# Mutating a minibinder against a Roadblock/LAMTOR2 domain protein

The target is a eukaryotic Roadblock/LAMTOR2 domain-containing protein. Its site consists of an exposed β-strand, a neighboring helix and the loop that joins them.

Target sequence: MPADSSFDQLLGRLEGVKTVLVCDPEGAILLCAGDASCEPRLQRLSATYSQTADHTSKLGLGKSRHMTAFCDDCAVVHASCSPIVLSLLVHAGADVAPILDALPELVESLAPLQQAVERLLSQNSRD

Starting binder, 65 residues: VEEFEFESPADPIEFVSDFVRNRFRPGASSGVKYLRIYFESDYVLQFDLTSSVRFRLFRRDDRRQ

Predicted structure:
């Protein structure tokens, strides 16, 4: 994947990230890193974020850029790179601020993958 | 800072809050306490998903991360 070298380098600078997932609109995993045991849950949560972003876009606040869910034992960060979604599962006690600050660069590094998925969706007309 | 408290489940924000609350709770070691959505505008929408769902809307210049 063209994004692997830049994306992996950016991920390597972050502390506290347990699992990373990149999904298409159908929920297919395009990239993954870290603890594979969390992939099915994080995949489902990625779909939940997409639905959440769709609903909140109707509020007149602009498009959703990213979302963070704070739990007792972890945090989950989702970032929009439409049509794909970046998801990060963050260990309890880790500081999410550096992760959120890195999101624009992480999303930009996924642009080749984003564009490839856009082309496939246009060919299939299957949004 | 603008704050909203929505009590009607017909509101799209309330629907999203209930949806997220239900999806993060089953089988979880913990529930979701707060959900923050960052928009391309200056606003951040925060859901408090404890015993009573409440919504808060902030401008990003009030940043809390």
């Amino acid at each position: 994947m063209p994004a692997d070298s830049s994306f992996d380098q950016l991920l390597g600078r972050l502390e506290g990230v347990k699992t990373v997932l990149v999904c298409d609109p159908e929920g297919a995993i395009l990239l993954c890193a870290g603890d594979a045991s969390c992939e099915p849950r994080l995949q489902r949560l990625s779909a939940t974020y997409s639905q959440t972003a769709d609903h909140t876009s109707k509020l007149g606040l602009g498009k959703s850029r990213h979302m963070t869910a704070f739990c007792d034992d972890c945090a989950v960060v989702h970032a929009s790179c439409s049509p794909i979604v970046l998801s990060l599962l963050v260990h309890a006690g880790a500081d999410v601020a550096p992760i959120l600050d890195a999101l624009p660069e992480l999303v930009e590094s996924l642009a080749p993958l984003q564009q490839a998925v856009e082309r496939l969706l246009s060919q299939n007309s299957r949004d | 800072v603008e704050e909203f408290e929505f009590e009607s489940p017909a509101d799209p924000i309330e629907f999203v809050s209930d949806f997220v609350r239900n999806r993060f709770r089953p089988g979880a070691s913990s529930g979701v306490k707060y959900l923050r959505i960052y928009f391309e505008s200056d606003y951040v929408l925060q859901f408090d998903l404890t015993s009573s769902v409440r919504f808060r809307l902030f401008r990003r210049d009030d940043r809390r991360q």

The binder's first strand pairs with the target's backbone from R65 to F70, while its helix lies along target T48, Q51, T52 and H55. All structures and outcomes here are computed predictions, with no laboratory measurement behind them. Each round mutates the best design so far, called the baseline.

## Round 1: K33L and F39E

On the binder's first strand, K33 pairs with the backbone of target F70 and forms a salt bridge with D72, while F39 rests against target T56, L61 and S64. The mutations render the modelled binder far less sticky, and both are dropped. No reliable pose emerges. Putting a carboxylate into the niche of a phenyl ring is a plausible cause, though losing the lysine may contribute.

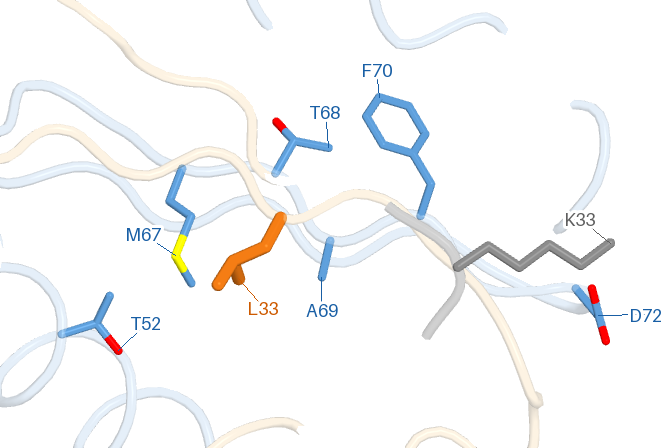
K33L, superposed on the earlier pose, with the old side chain gray, the new one orange and target residues, including F70 and D72, blue. These views use one predicted model apiece and draw its polar contacts as dashes; the description keeps to bonds found in a majority of the models.

## Round 2: F19A and E40H

Binder helix residue F19 touches target T48 and Q51; loop residue E40 lies against target K63 and R65 and hydrogen-bonds to both. Introduced into the baseline, the pair produces no net change in predicted binding and is not kept. A19 loses steady contact, while H40 retains the packing and the backbone bond to target K63. Neither original side chain seems essential.

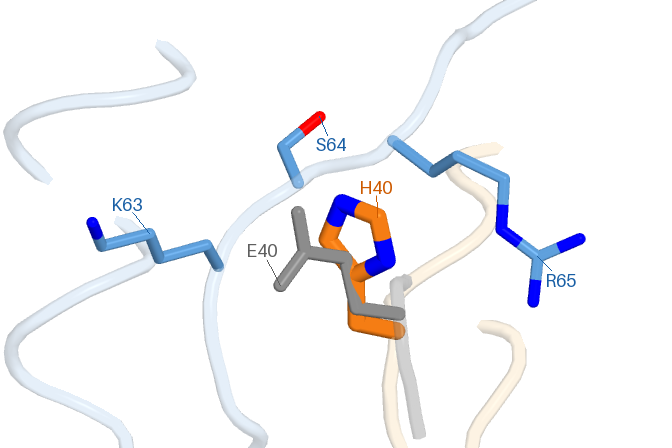
E40H beside target K63, S64 and R65.

## Round 3: R23E and F24N

In the binder's helix, R23 grazes target T48 and F24 leans on target L45. This variant is predicted to bind as strongly as the baseline, which stays. E23 still grazes the threonine and N24 has no lasting contact, suggesting that the phenyl ring contributes little here.

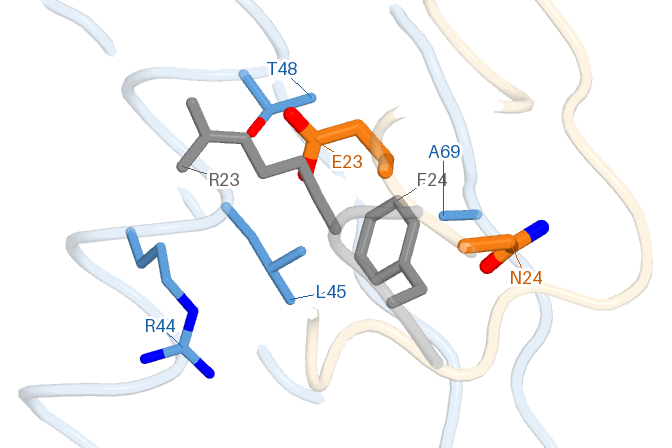
R23E and F24N with target R44, L45, T48 and A69.

## Round 4: S30K

Binder loop residue S30 only brushes target D72 and D73. Under S30K, predicted binding is better, and the mutation joins the baseline. K30 itself just skims target D73. Elsewhere, binder V16 gains target L59, binder F19 trades target T48 for T52 and H55, and binder F24 leaves target L45. Attraction to the nearby aspartates could explain the gain, as could the altered helix packing.

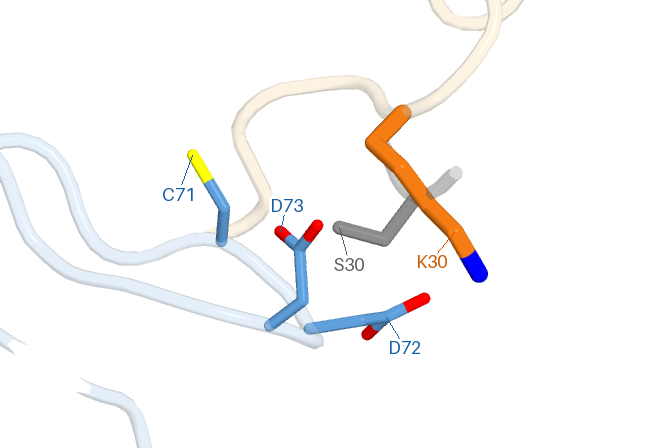
S30K near target C71, D72 and D73.

## Round 5: F15N, R23K, P26A and I37L

Binder F15 lies on target H55, and R23 now hydrogen-bonds to target Q51. The binder's loop residue P26 has no steady partner, and its strand residue I37 meets target M67. After these mutations, the binder is expected to bind tighter, and all four are carried forward.

K23 keeps the hydrogen bond and adds packing against target T48, L37 stays on the methionine, and N15 and A26 make no steady contact. Binder V16 reaches target T56, while binder E40 and S41 gain bonds to the backbone of target K63 and L61. The interface may simply seat better, but no single mutation can be credited.

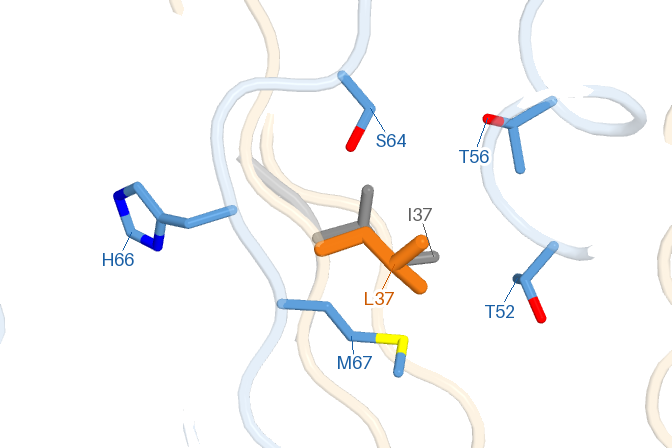
I37L among target T52, T56, S64 and M67.

## Round 6: F19W and K33R

Binder F19 covers target Q51, T52 and H55, and K33 makes its salt bridge to target D72. The mutations leave the modelled binder no more or less sticky, so neither is kept. R33 preserves the bridge and W19 adds a hydrogen bond to target H55. Losses may offset that addition: binder V16 leaves target T56, and binder K30 loses a backbone hydrogen bond to target R41.

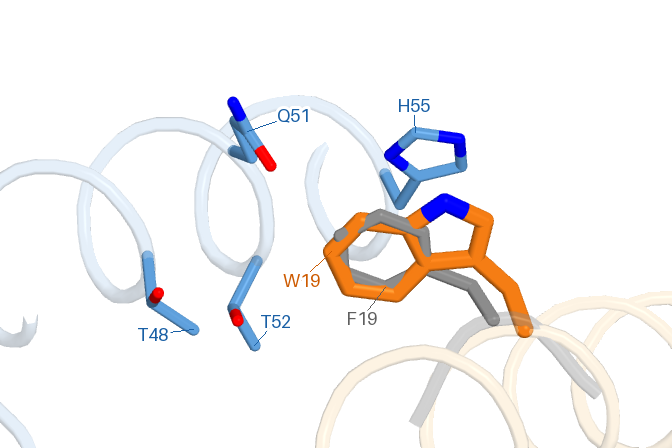
F19W with target T48, Q51, T52 and H55.

## Round 7: F19M and F39M

Binder F19 sits on the target's helix, and F39 nestles among target T56, L61, K63 and S64. Placed in the baseline, the methionines produce a loss in predicted binding and are discarded. M19 holds only target H55, while M39 keeps all its neighbors except target K63. Since position 19 tolerated alanine earlier, I suspect position 39, where a flexible chain may fill the niche less well than a ring.

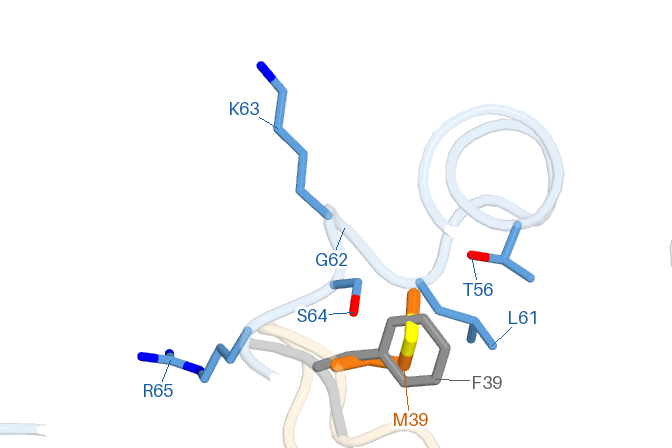
F39M among target T56, L61, K63 and S64.

## Round 8: F19N, F24Y, E40S and L57A

Binder F19 contacts target Q51, T52 and H55; F24 touches target T48; and E40 lies along target K63 and R65. L57, on the binder's third strand, grazes target L61. This variant is predicted to bind far more weakly than the baseline and is set aside.

Y24 actually spreads across target L45, T48, M67 and A69 and hydrogen-bonds to H78. However, N19 scarcely reaches the target, S40 keeps its hydrogen bonds but loses its packing, and A57 has no steady contact. These losses may add up, or the tyrosine may carry a cost of its own.

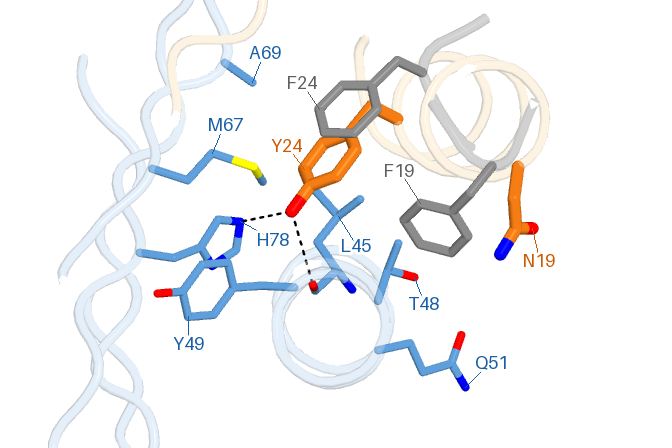
F24Y and F19N, with the old binder superposed on the new pose, near target L45, T48, Q51, M67 and H78.

## Round 9: V16A

V16, in the binder's helix, touches target H55, T56 and L59. Under V16A, predicted binding is essentially unaffected, and valine stays. A16 retains only target L59, but binder L37 picks up target T56, which may compensate for the smaller side chain.

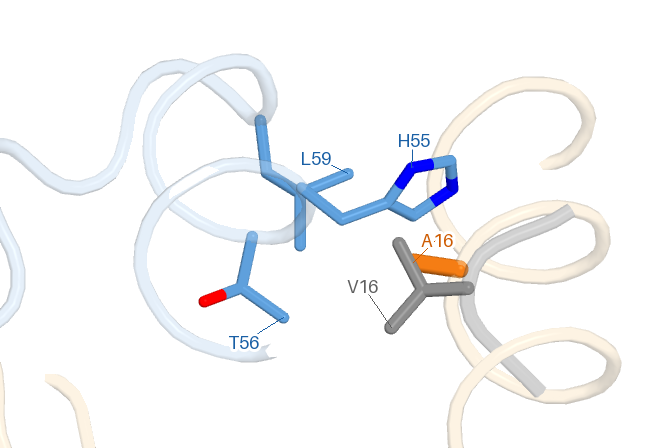
V16A facing target H55, T56 and L59.

## Round 10: Y34W and Y38F

Both tyrosines belong to the binder's pairing strand, with Y34 against target F70 and Y38 against target H66 and L100. After the mutations, the binder is expected to bind as before, and the baseline stands. Backbone pairing survives at both positions, although F38 loses target L100. That contact and the tyrosine hydroxyls appear dispensable.

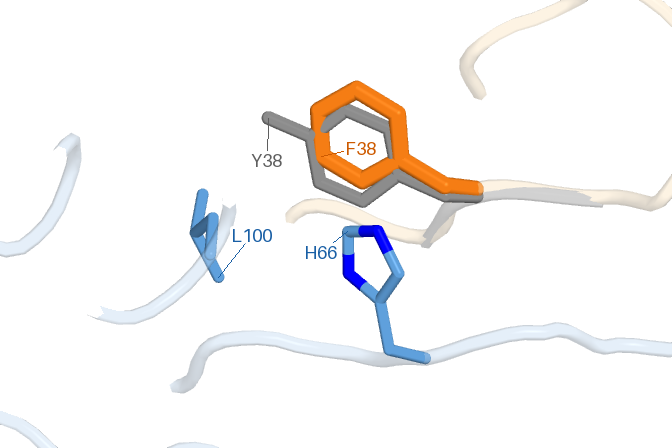
Y38F beside target H66 and L100.

## Round 11: F24W and Y34R

Binder F24 rests on target T48, and Y34 on target F70. The mutations render the modelled binder stickier, and both enter the baseline. W24 contacts target L45, T48, Y49 and M67 and hydrogen-bonds to T52, while R34 preserves the tyrosine's contacts. The indole is the likelier contributor, since it spans the target's helix and strand and offers an NH donor, but its effect is not isolated.

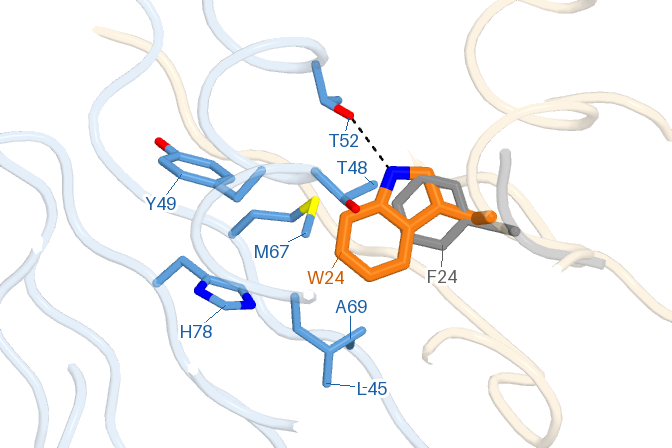
F24W among target L45, T48, Y49, T52 and M67.

## Round 12: F19Q and K33H

Binder F19 now touches target Q51 and H55, and K33 still bridges to target D72. Introduced together, the mutations produce no net change in predicted binding and are left behind. Q19 hydrogen-bonds to target H55, and H33 exchanges the salt bridge for packing against target F70 and C71, keeping its backbone bond. The bridge therefore looks replaceable.

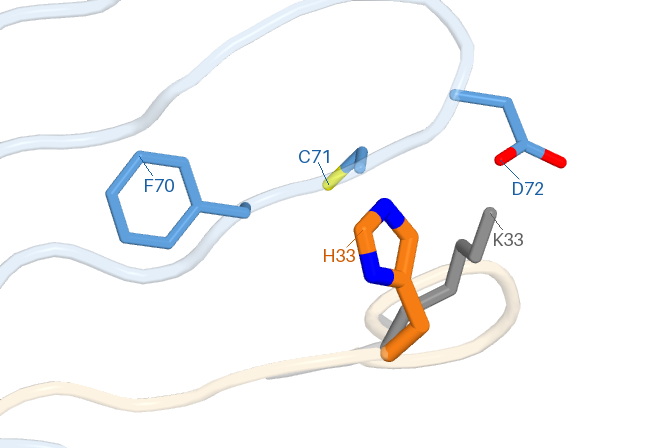
K33H with target F70, C71 and D72.

## Round 13: V16A

In the current baseline, binder V16 meets target H55 and L59. The alanine variant is predicted to bind about as strongly, and valine again stays. As in round 9, A16 holds on to target L59, so a methyl group seems sufficient here.

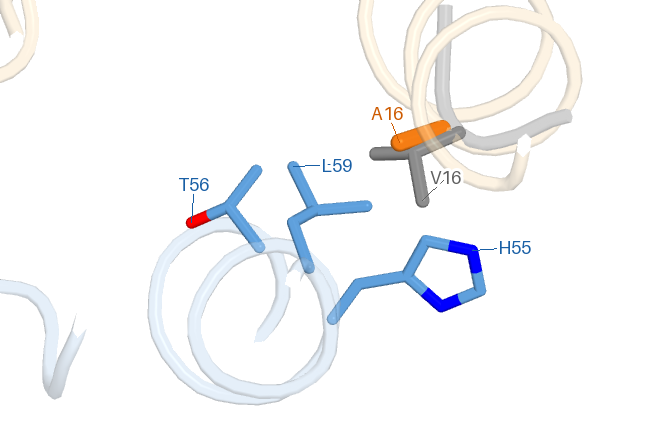
V16A alongside target H55, T56 and L59.

## Round 14: S41T

Binder loop residue S41 hydrogen-bonds to the backbone of target L61 through both its main chain and its side chain. Under S41T, computed binding is about the same, and serine remains. T41 keeps the side-chain bond, loses the main-chain one and packs against the leucine, apparently an even exchange.

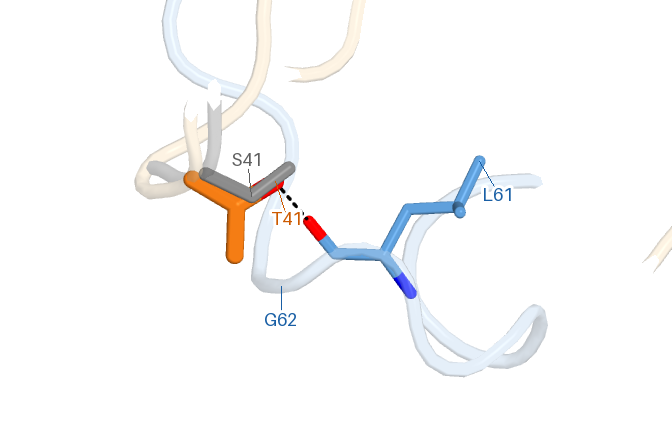
S41T beside target L61 and G62.

## Round 15: V20A, R36K, L37W and L57V

Binder helix residue V20 touches target T52. In the binder's sheet, R36 pairs with target T68 and lies on F70, L37 meets target T56 and M67, and L57 grazes target L61. After these mutations, the binder is expected to bind far more loosely, and none is kept.

A20 loses its contact, while K36 and V57 behave like their predecessors. W37 reaches additionally to target Y49, T52, A53 and S64, and binder W24 loses its hydrogen bond to target T52. The binder's loop also gives up contacts with target R41 and R44. A second indole may crowd the interface, although trimming V20 could matter as much.

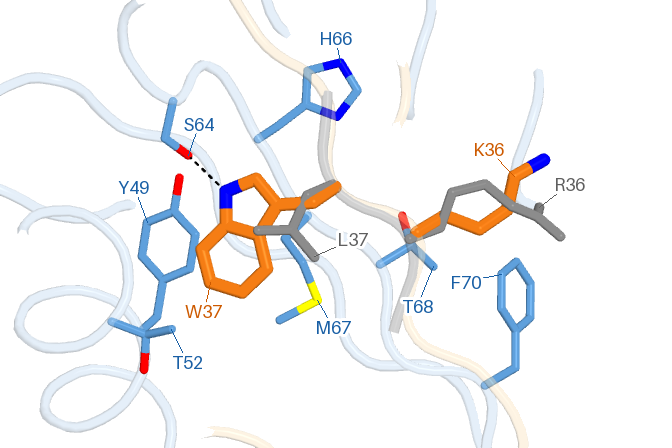
L37W and R36K with target Y49, T52, S64, M67, T68 and F70.

## Round 16: F19H and V20N

These neighbors in the binder's helix face the target's helix, F19 at target Q51 and H55 and V20 at target T52. The mutations render the modelled binder far less sticky and are dropped. There is no dependable pose to inspect. Position 19 has accepted glutamine, so the likelier problem is N20, a polar side chain with low helix propensity at a packing position.

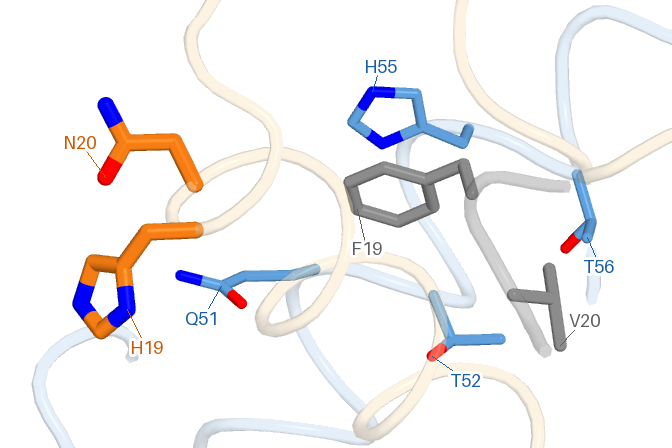
F19H and V20N, superposed on the earlier pose, near target Q51, T52, H55 and T56.

## Round 17: F19P, V20D, K23H and E40V

Binder F19, V20 and K23 together cover target T48, Q51, T52 and H55, while binder E40 engages target K63 and R65. Introduced into the baseline, the mutations produce a large loss in predicted binding and are discarded. Again no pose can be trusted. Proline probably disrupts the helix, and aspartate at position 20 would be costly to bury, but the four effects cannot be separated.

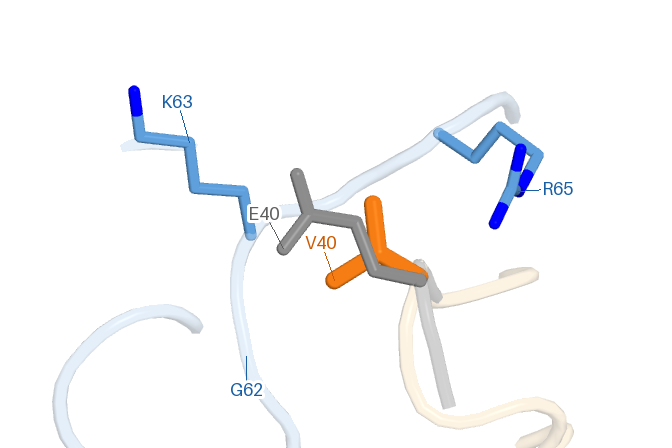
E40V near target G62, K63 and R65.

## Round 18: P12E and F19W

P12, early in the binder's helix, rests on target L59, and F19 on target Q51 and H55. This variant is predicted to bind more strongly than the baseline and replaces it. E12 only brushes target K58 and L59, while W19 extends the ring's footprint to target T52. Broader packing or attraction between the glutamate and target K58 may help. F19W brought no gain alongside K33R in round 6, so tryptophan alone cannot take the credit.

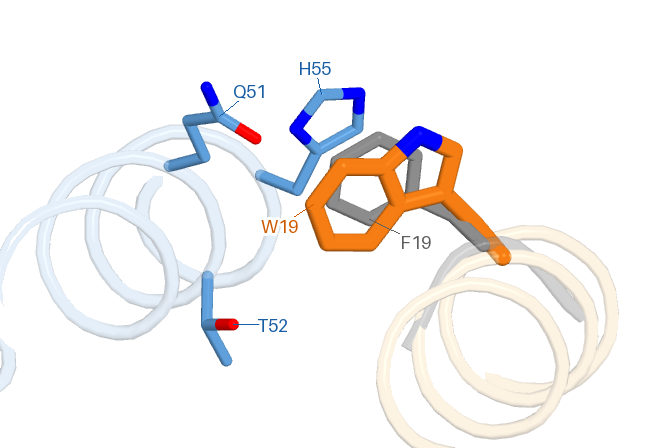
F19W against target Q51, T52 and H55.

## Round 19: A28S and R36H

Binder loop residue A28 contacts target R44 and L45 and bonds through its backbone to target R41; binder R36 pairs with target T68 and lies on F70. With the mutations, predicted binding is essentially unaffected, and neither is kept. S28 gains a hydrogen bond to target R44 but loses L45, perhaps a balanced trade, while H36 reproduces the arginine's contacts.

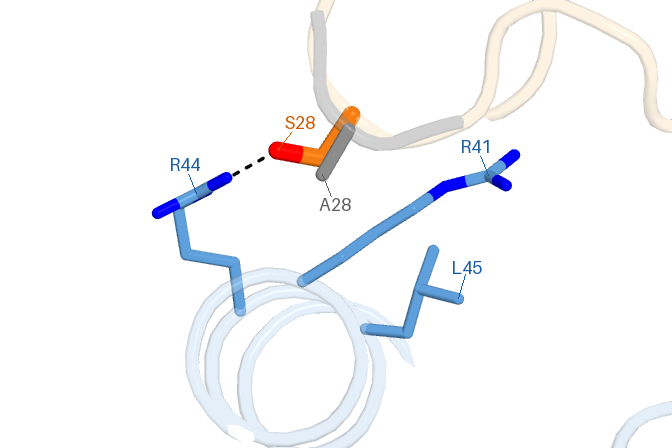
A28S with target R41, R44 and L45.

## The final design

The best design comes from round 18 and carries P12E, F15N, F19W, R23K, F24W, P26A, S30K, Y34R and I37L. Its predicted binding is far better than the starting binder's, and its interface is modelled with confidence.

Final sequence: VEEFEFESPADEIENVSDWVRNKWRAGASKGVKRLRLYFESDYVLQFDLTSSVRFRLFRRDDRRQ

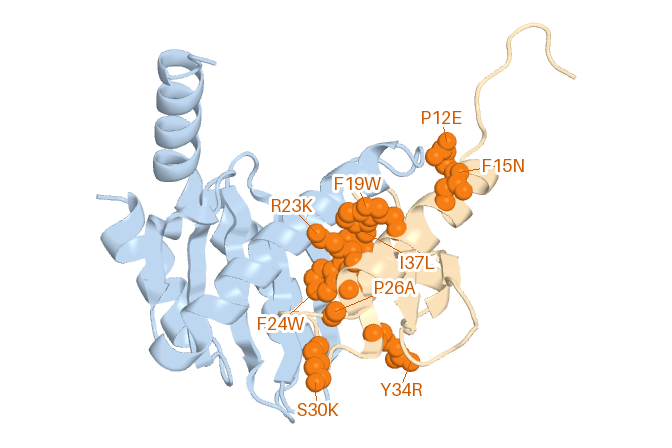
The final complex, with the target pale blue, the binder pale orange and side chains that differ from the start as orange spheres.

## What this target wants

The predictions favor a binder strand, here positions 33 to 39, paired with the target's backbone from R65 to F70, with binder E40 and S41 extending the hydrogen bonds to target K63 and L61. Binder positions 33, 34 and 36 accept varied side chains while that pairing holds. Toward target T56, L61, M67 and A69, the favored binder residues are hydrophobic: leucines at 35 and 37 and phenylalanine at 39.

On the binder's helix, the predictions favor valine at 20 against target T52, lysine at 23 reaching target Q51, and tryptophan at 24 between target L45 and M67. Position 16 can be valine or alanine, and position 19 is fairly permissive, though the best design has tryptophan there. In the following loop, lysine at 30, near the target's aspartates, is the only mutation predicted to help when made alone.

The changes to avoid are small or polar residues at binder position 20, a bulky ring at 37, replacement of F39, shortening of L57 and proline in mid-helix. Each appears only alongside other mutations, so these cautions remain inferences. A larger footprint is no guarantee either: binder Y24 and W37 both touch more of the target, in designs predicted to bind far more weakly.